# Side-chain replacements in a minibinder against a DUF1795 protein

The target is a DUF1795 domain-containing protein from Alphaproteobacteria.

Target sequence: MADDAVYDVNEGTLPLDVPGTWEDQTIHVLRLPGDGRATASLVITREILPVGMEVGGYMQSEIVRLQATLPGFELHGRVPVAWVDVTGEALLTRWQSSEGQMDQILTCRRTHGRRLLIFTATHPTPFPTPAYDALMAAIAGFVPRERLAPEATAR

Starting binder sequence: FKGDPAFWALYSVALMRVHRLAESLGLRPLEVEEEEGEDEIVRVYLFRSRRSGEYYRVEVTIRRDGDEVHLSIDVERRKSPR

All structures and binding outcomes described here are computed, not measured.

## Trial 1

The binder receives V13->E + M16->N + L71->Y. On its helix, V13 rests against target V43 and T120, and M16 against L66; strand residue L71 grazes target I27. The combination is predicted to bind more weakly than the starting design. Y71 reaches target I27 and N16 hydrogen-bonds to E62, while E13 lies against T45, close to E47. Charge repulsion and lost hydrophobic contact are plausible causes.

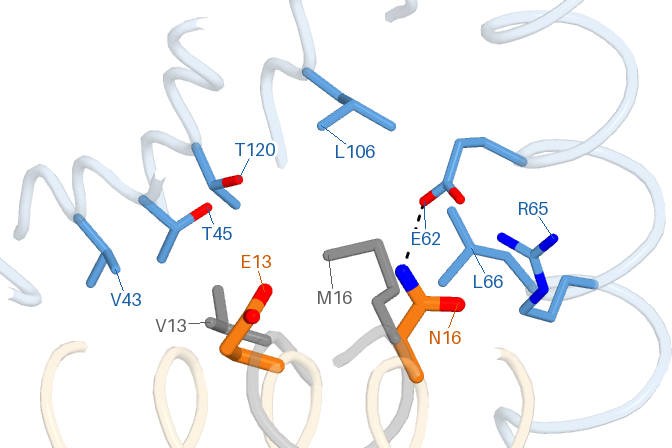
Binder replacements M16->N and V13->E near target V43, T45, E62 and L66, with old side chains gray, new ones orange and target residues blue. Throughout, dashed lines are the polar contacts of just the one model drawn; a bond that most other predictions lack is treated as absent in the text.

## Trial 2

W8->S replaces a helix tryptophan that lies among target W95, S97, E99 and M102 and hydrogen-bonds to E99. A large predicted loss follows, and the binder can no longer be placed reliably. Serine removes the ring and is also a poor helix former, so the cause may lie partly in the binder's own structure.

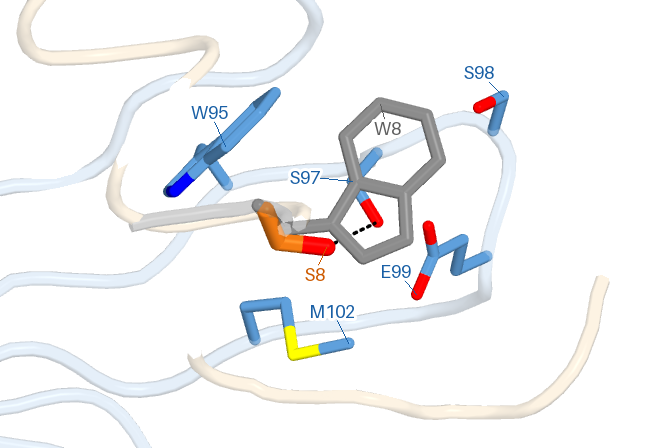
W8->S beside target W95, S97, E99 and M102.

## Trial 3

L15->F + E23->K alters the binder helix where L15 touches target T69 and E23 forms a salt bridge with R65. The pair underperforms in silico. F15 still meets target T69, but K23 finds no lasting partner. Reversing the charge opposite an arginine is the likelier cause.

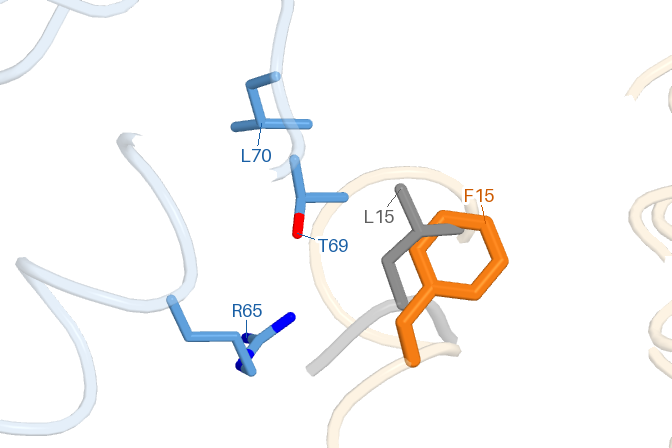
L15->F near target R65, T69 and L70.

## Trial 4

Next comes K2->Q + P5->V + R17->F. Binder K2 brushes target E99 and P124. P5 sits against target T39, A40, T122 and P124, with a backbone hydrogen bond to S41. R17 contacts target I27, hydrogen-bonds to Q25 and the R46 backbone, and pairs with E47.

Predicted binding is essentially unchanged, and the starting design stays. Q2 and F17 hold no contacts, but V5 adds target A38 and a backbone bond to R37, while binder F1 gains neighbors. These gains may offset the loss of the arginine.

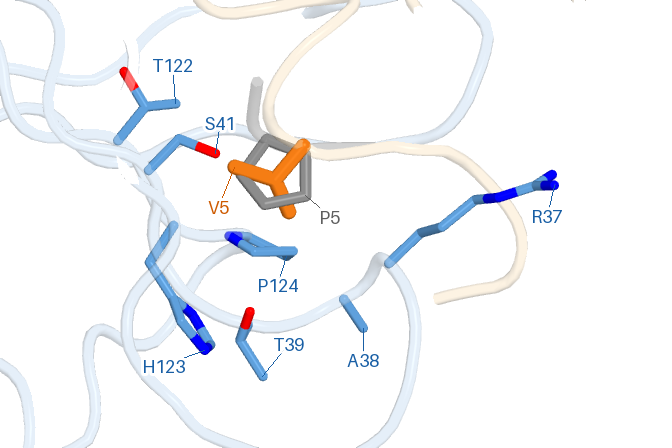
P5->V among target R37, A38, T39, T122 and P124.

## Trial 5

P5->A + W8->A trims the proline beside target T122 and P124 and the tryptophan beside W95 and M102. The result is neutral in silico and is not carried forward. A5 retains target A40 and T122, A8 retains only M102, and binder D4 and F7 move against E99. The ring is therefore dispensable in this setting, perhaps because alanine supports the helix better than serine.

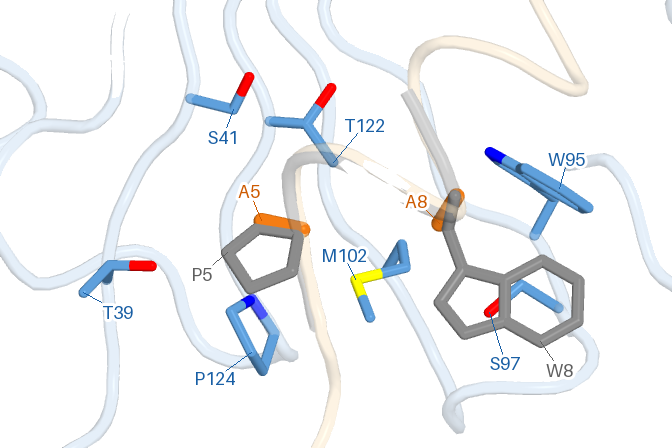
P5->A + W8->A near target W95, M102, T122 and P124.

## Trial 6

In S12->T + H19->M, the original helix serine touches target L70 and hydrogen-bonds to Q104, while the histidine lies against and hydrogen-bonds to R65. The pair is predicted to stabilize the complex, giving a new best design so far. T12 keeps the bond to target Q104 and also fits against it; M19 lies along R65. Threonine may help by adding a methyl group while keeping the hydroxyl, although either replacement could be responsible.

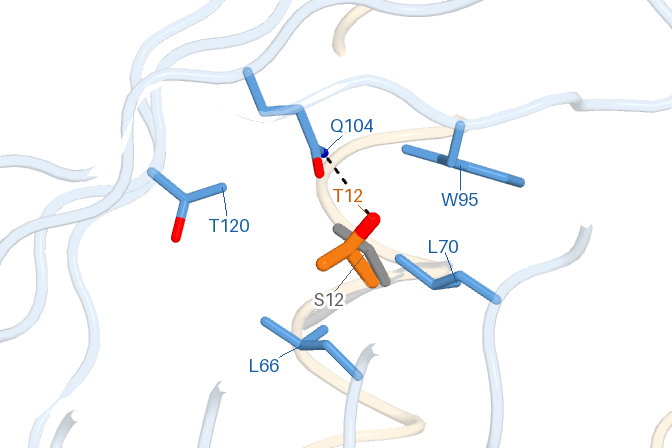
S12->T among target L66, L70, W95 and Q104.

## Trial 7

P5->A + W8->G is applied to the best design so far, where P5 meets target A40, T122 and P124, and W8 still lies by W95 and M102. It is expected to hurt severely, and no dependable bound arrangement emerges. Glycine, like serine, favors helices less than alanine does. Position 8 may thus need to support the helix once its ring is gone, though the background also differs from trial 5.

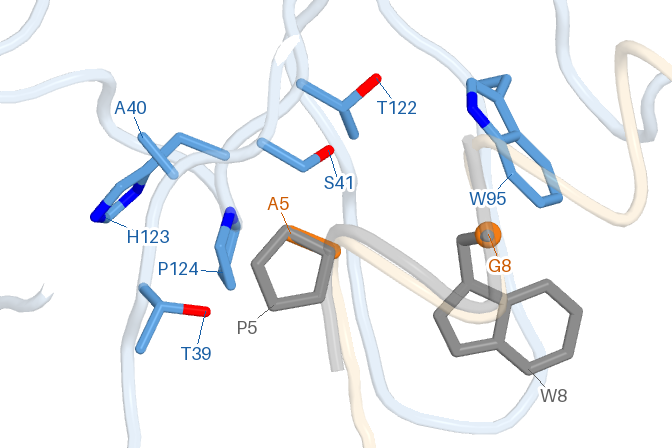
P5->A + W8->G near target A40, W95, T122 and P124.

## Trial 8

F1->M + A9->I + R20->K changes the binder's first residue, which touches target S98 and E99, an alanine against V43, and an arginine alongside R65. The set is predicted to destabilize the complex greatly, leaving the binder's position unresolved. Isoleucine may be too bulky where the helix faces the target's strands, but the other replacements cannot be excluded.

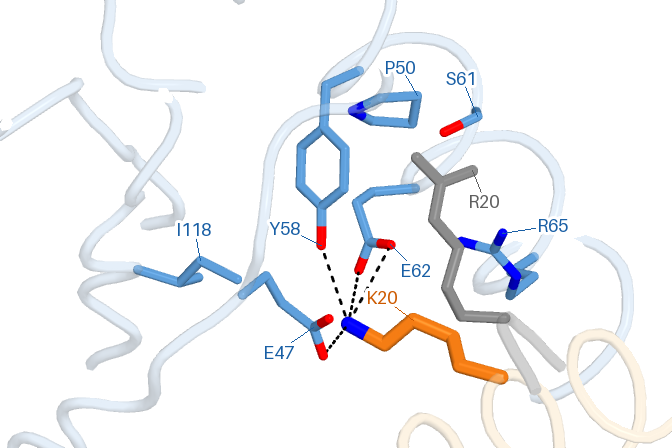
R20->K near target E47, Y58, E62 and R65.

## Trial 9

P5->A + A9->I combines replacements at the proline beside target T122 and the alanine facing V43. The predicted loss is large, again without a credible placement. Since A5 was tolerated in trial 5, albeit in a different combination, crowding by I9 is the simpler explanation.

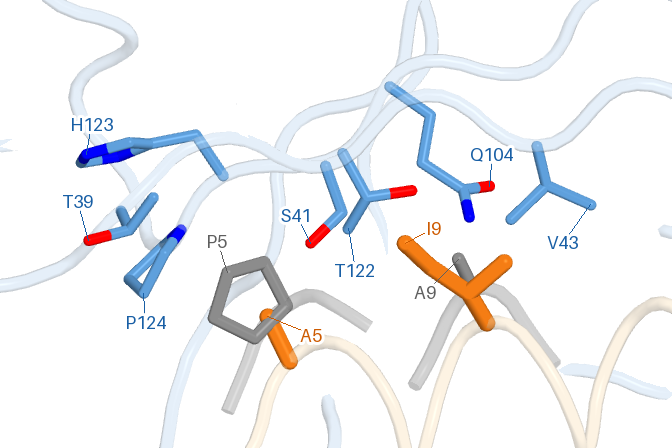
P5->A + A9->I near target S41, V43, Q104 and T122.

## Trial 10

A6->I + D67->E enlarges a helix residue that skims target V29, R31 and S41, and a loop residue with a backbone hydrogen bond to R31. This variant is predicted to bind more weakly. I6 contacts target V29 and R31, but E67 loses its bond, and binder A9, L10 and V13 lose contact with target V43, V29 and T120, respectively. The added bulk may lever the helix away from the strands.

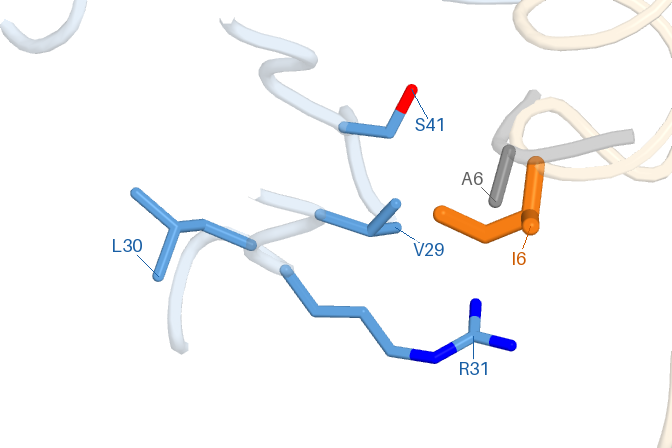
A6->I beside target V29, R31 and S41.

## Trial 11

P5->I + A6->W + V13->I adds volume along the helix. P5 adjoins target A40, T122 and P124, A6 lies just within reach of V29, and V13 covers V43, T45 and T120. The variant underperforms badly in silico and has no trustworthy binding mode. Overfilling of this closely fitted face is plausible, though no single replacement can be blamed.

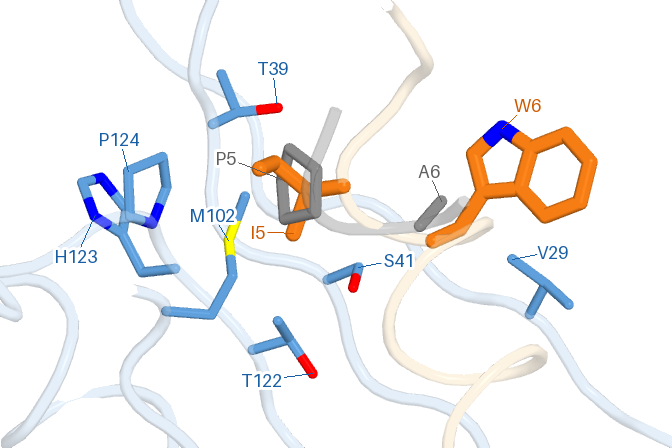
P5->I + A6->W near target V29, S41, T122 and P124.

## Trial 12

G3->L adds a side chain in the binder's N-terminal loop, which passes lightly over target E99, M102 and P124. The prediction hardly moves, so glycine stays. L3 does contact target A38, E99 and P124, but contacts made from a presumably flexible end may be worth little.

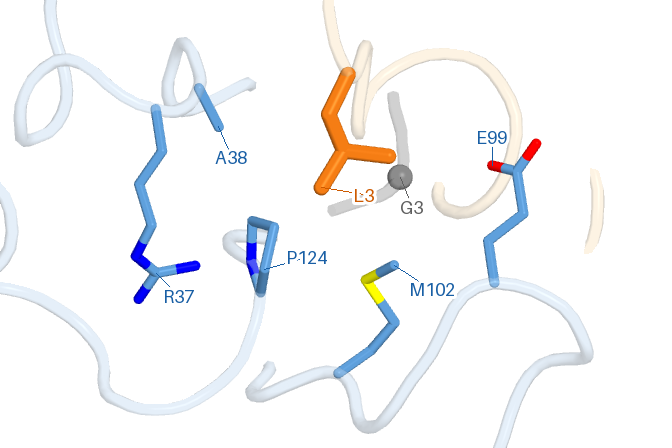
G3->L near target A38, E99 and P124.

## Trial 13

E36->T replaces a binder strand residue that hydrogen-bonds to target S98 but sits near the like-charged E99. It is expected neither to help nor to hurt and is set aside. T36 only grazes target S98, so losing the bond and relieving the repulsion may cancel out.

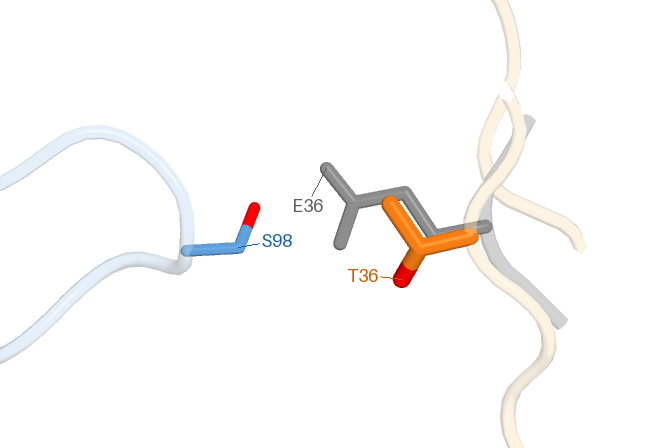
E36->T beside target S98.

## Trial 14

L10->Q + T12->V concerns the helix leucine against target V29 and the threonine bonded to Q104. Together they are predicted to destabilize the complex. Q10 still touches target V29, and V12 contacts L66, L70, W95 and Q104 but cannot make the hydrogen bond. A missing hydroxyl, a polar group against a hydrophobic residue, or both could account for the result.

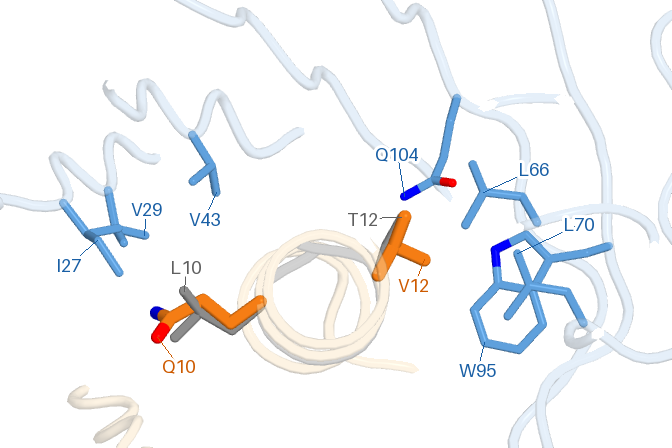
T12->V + L10->Q near target V29, L66, L70, W95 and Q104.

## Trial 15

A9->G removes the binder methyl group that rests on target V43. This single replacement outperforms the best design so far in silico and is carried forward. G9 makes only faint contact with target S41, V43, Q104 and T122, while binder A6 now meets R31 and L10 leaves V29. Glycine may let the helix settle more comfortably against the strands, consistent with the predicted losses of both I9 variants.

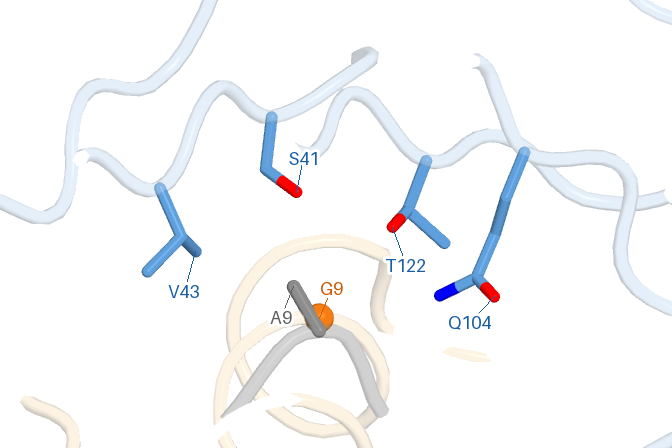
A9->G facing target S41, V43, Q104 and T122.

## Trial 16

Of the binder residues in F1->N + A14->S + G26->D, F1 touches target E99, while helix residue A14 and loop residue G26 have no persistent target partner. The result is a predicted gain, and all three are kept. N1 just reaches target E99; S14 and D26 remain out of contact. Binder L10 regains target V29, and T12 and L15 meet L66, although R20 loses its salt bridge with E47. The new side chains' own contacts do not explain the gain.

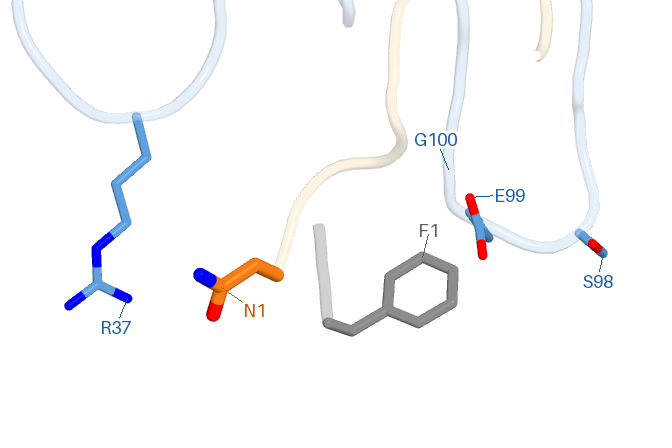
F1->N near target S98, E99 and G100.

## Trial 17

R17->S + R20->L replaces two helix arginines. R17 forms a salt bridge with target E47. R20 pairs with target E62, hydrogen-bonds to Y58 and S61, and lies against E47 and Y58, near the like-charged R65. The change is expected to hurt. S17 hydrogen-bonds to target E47 and L20 touches E47, P50 and Y58, but both salt bridges disappear. Since R17 was lost without a net predicted penalty in trial 4, R20 may matter more.

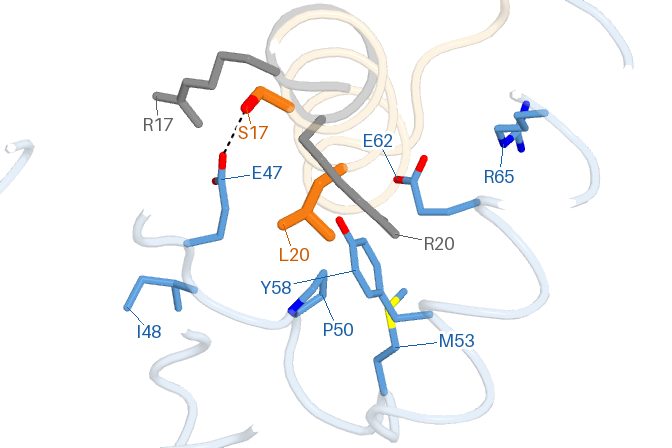
R20->L + R17->S near target E47, P50, Y58 and E62.

## Trial 18

G9->A + T12->S restores two starting residues. G9 lightly touches target V43, Q104 and T122, while T12 contacts L66 and both touches and hydrogen-bonds to Q104. Weaker binding is predicted. A9 returns to target V43, and S12 keeps the Q104 bond while meeting L70 and W95, but binder V13 loses V43 and T45. The restored methyl at position 9 may hold the helix away, in agreement with trial 15; the share due to position 12 is unresolved.

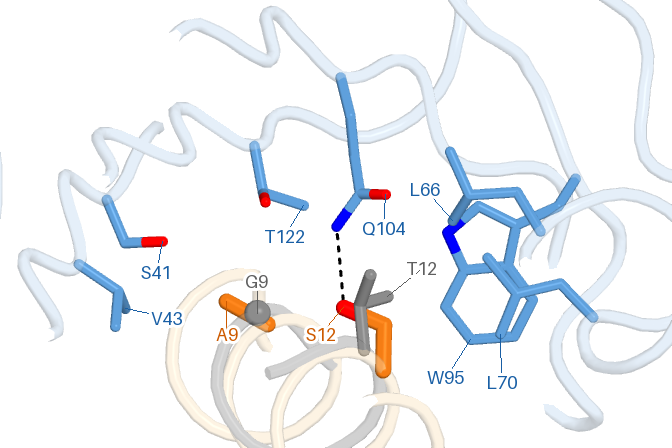
T12->S + G9->A near target V43, L66, L70 and Q104.

## The resulting design

The overall best comes from trial 16 and carries F1->N + A9->G + S12->T + A14->S + H19->M + G26->D. It is predicted to bind much more tightly than the starting design, with a confidently modelled interface.

Final binder sequence: NKGDPAFWGLYTVSLMRVMRLAESLDLRPLEVEEEEGEDEIVRVYLFRSRRSGEYYRVEVTIRRDGDEVHLSIDVERRKSPR

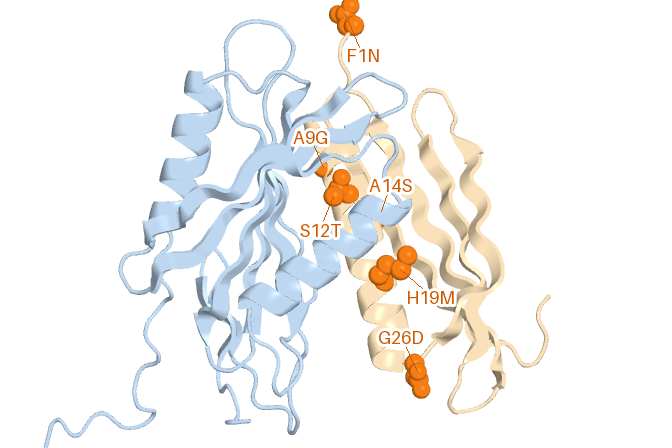
The final complex, with the target pale blue, the binder pale orange and side chains that differ from the start shown as orange spheres.

## What the target favors

The predictions favor a helix that lies close against the target's strands. Binder position 9 does best as glycine, the only gain isolated to a single replacement. Small A6 and moderately sized hydrophobic residues at 10 and 13 suit the surface formed by target V29, V43, T45 and T120. Position 12 appears to suit threonine, whose hydroxyl bonds to target Q104.

Binder P5 and W8 cover the region around target T122, W95 and M102. Alanine at both is tolerated, whereas variants with serine or glycine at 8 fare very poorly. Binder Y11, L15 and M16 supply hydrophobic contact with target L66, T69 and L70, and M19 lies along R65.

Farther along the helix, the predictions favor complementary charges: arginines at binder positions 17 and 20 facing target E47 and E62, and glutamate at 23 facing R65. They argue against bulk at positions 6 and 9, an acid at 13 and a base at 23, although this evidence comes from combined replacements. Extra contact from binder position 3 brings no predicted benefit.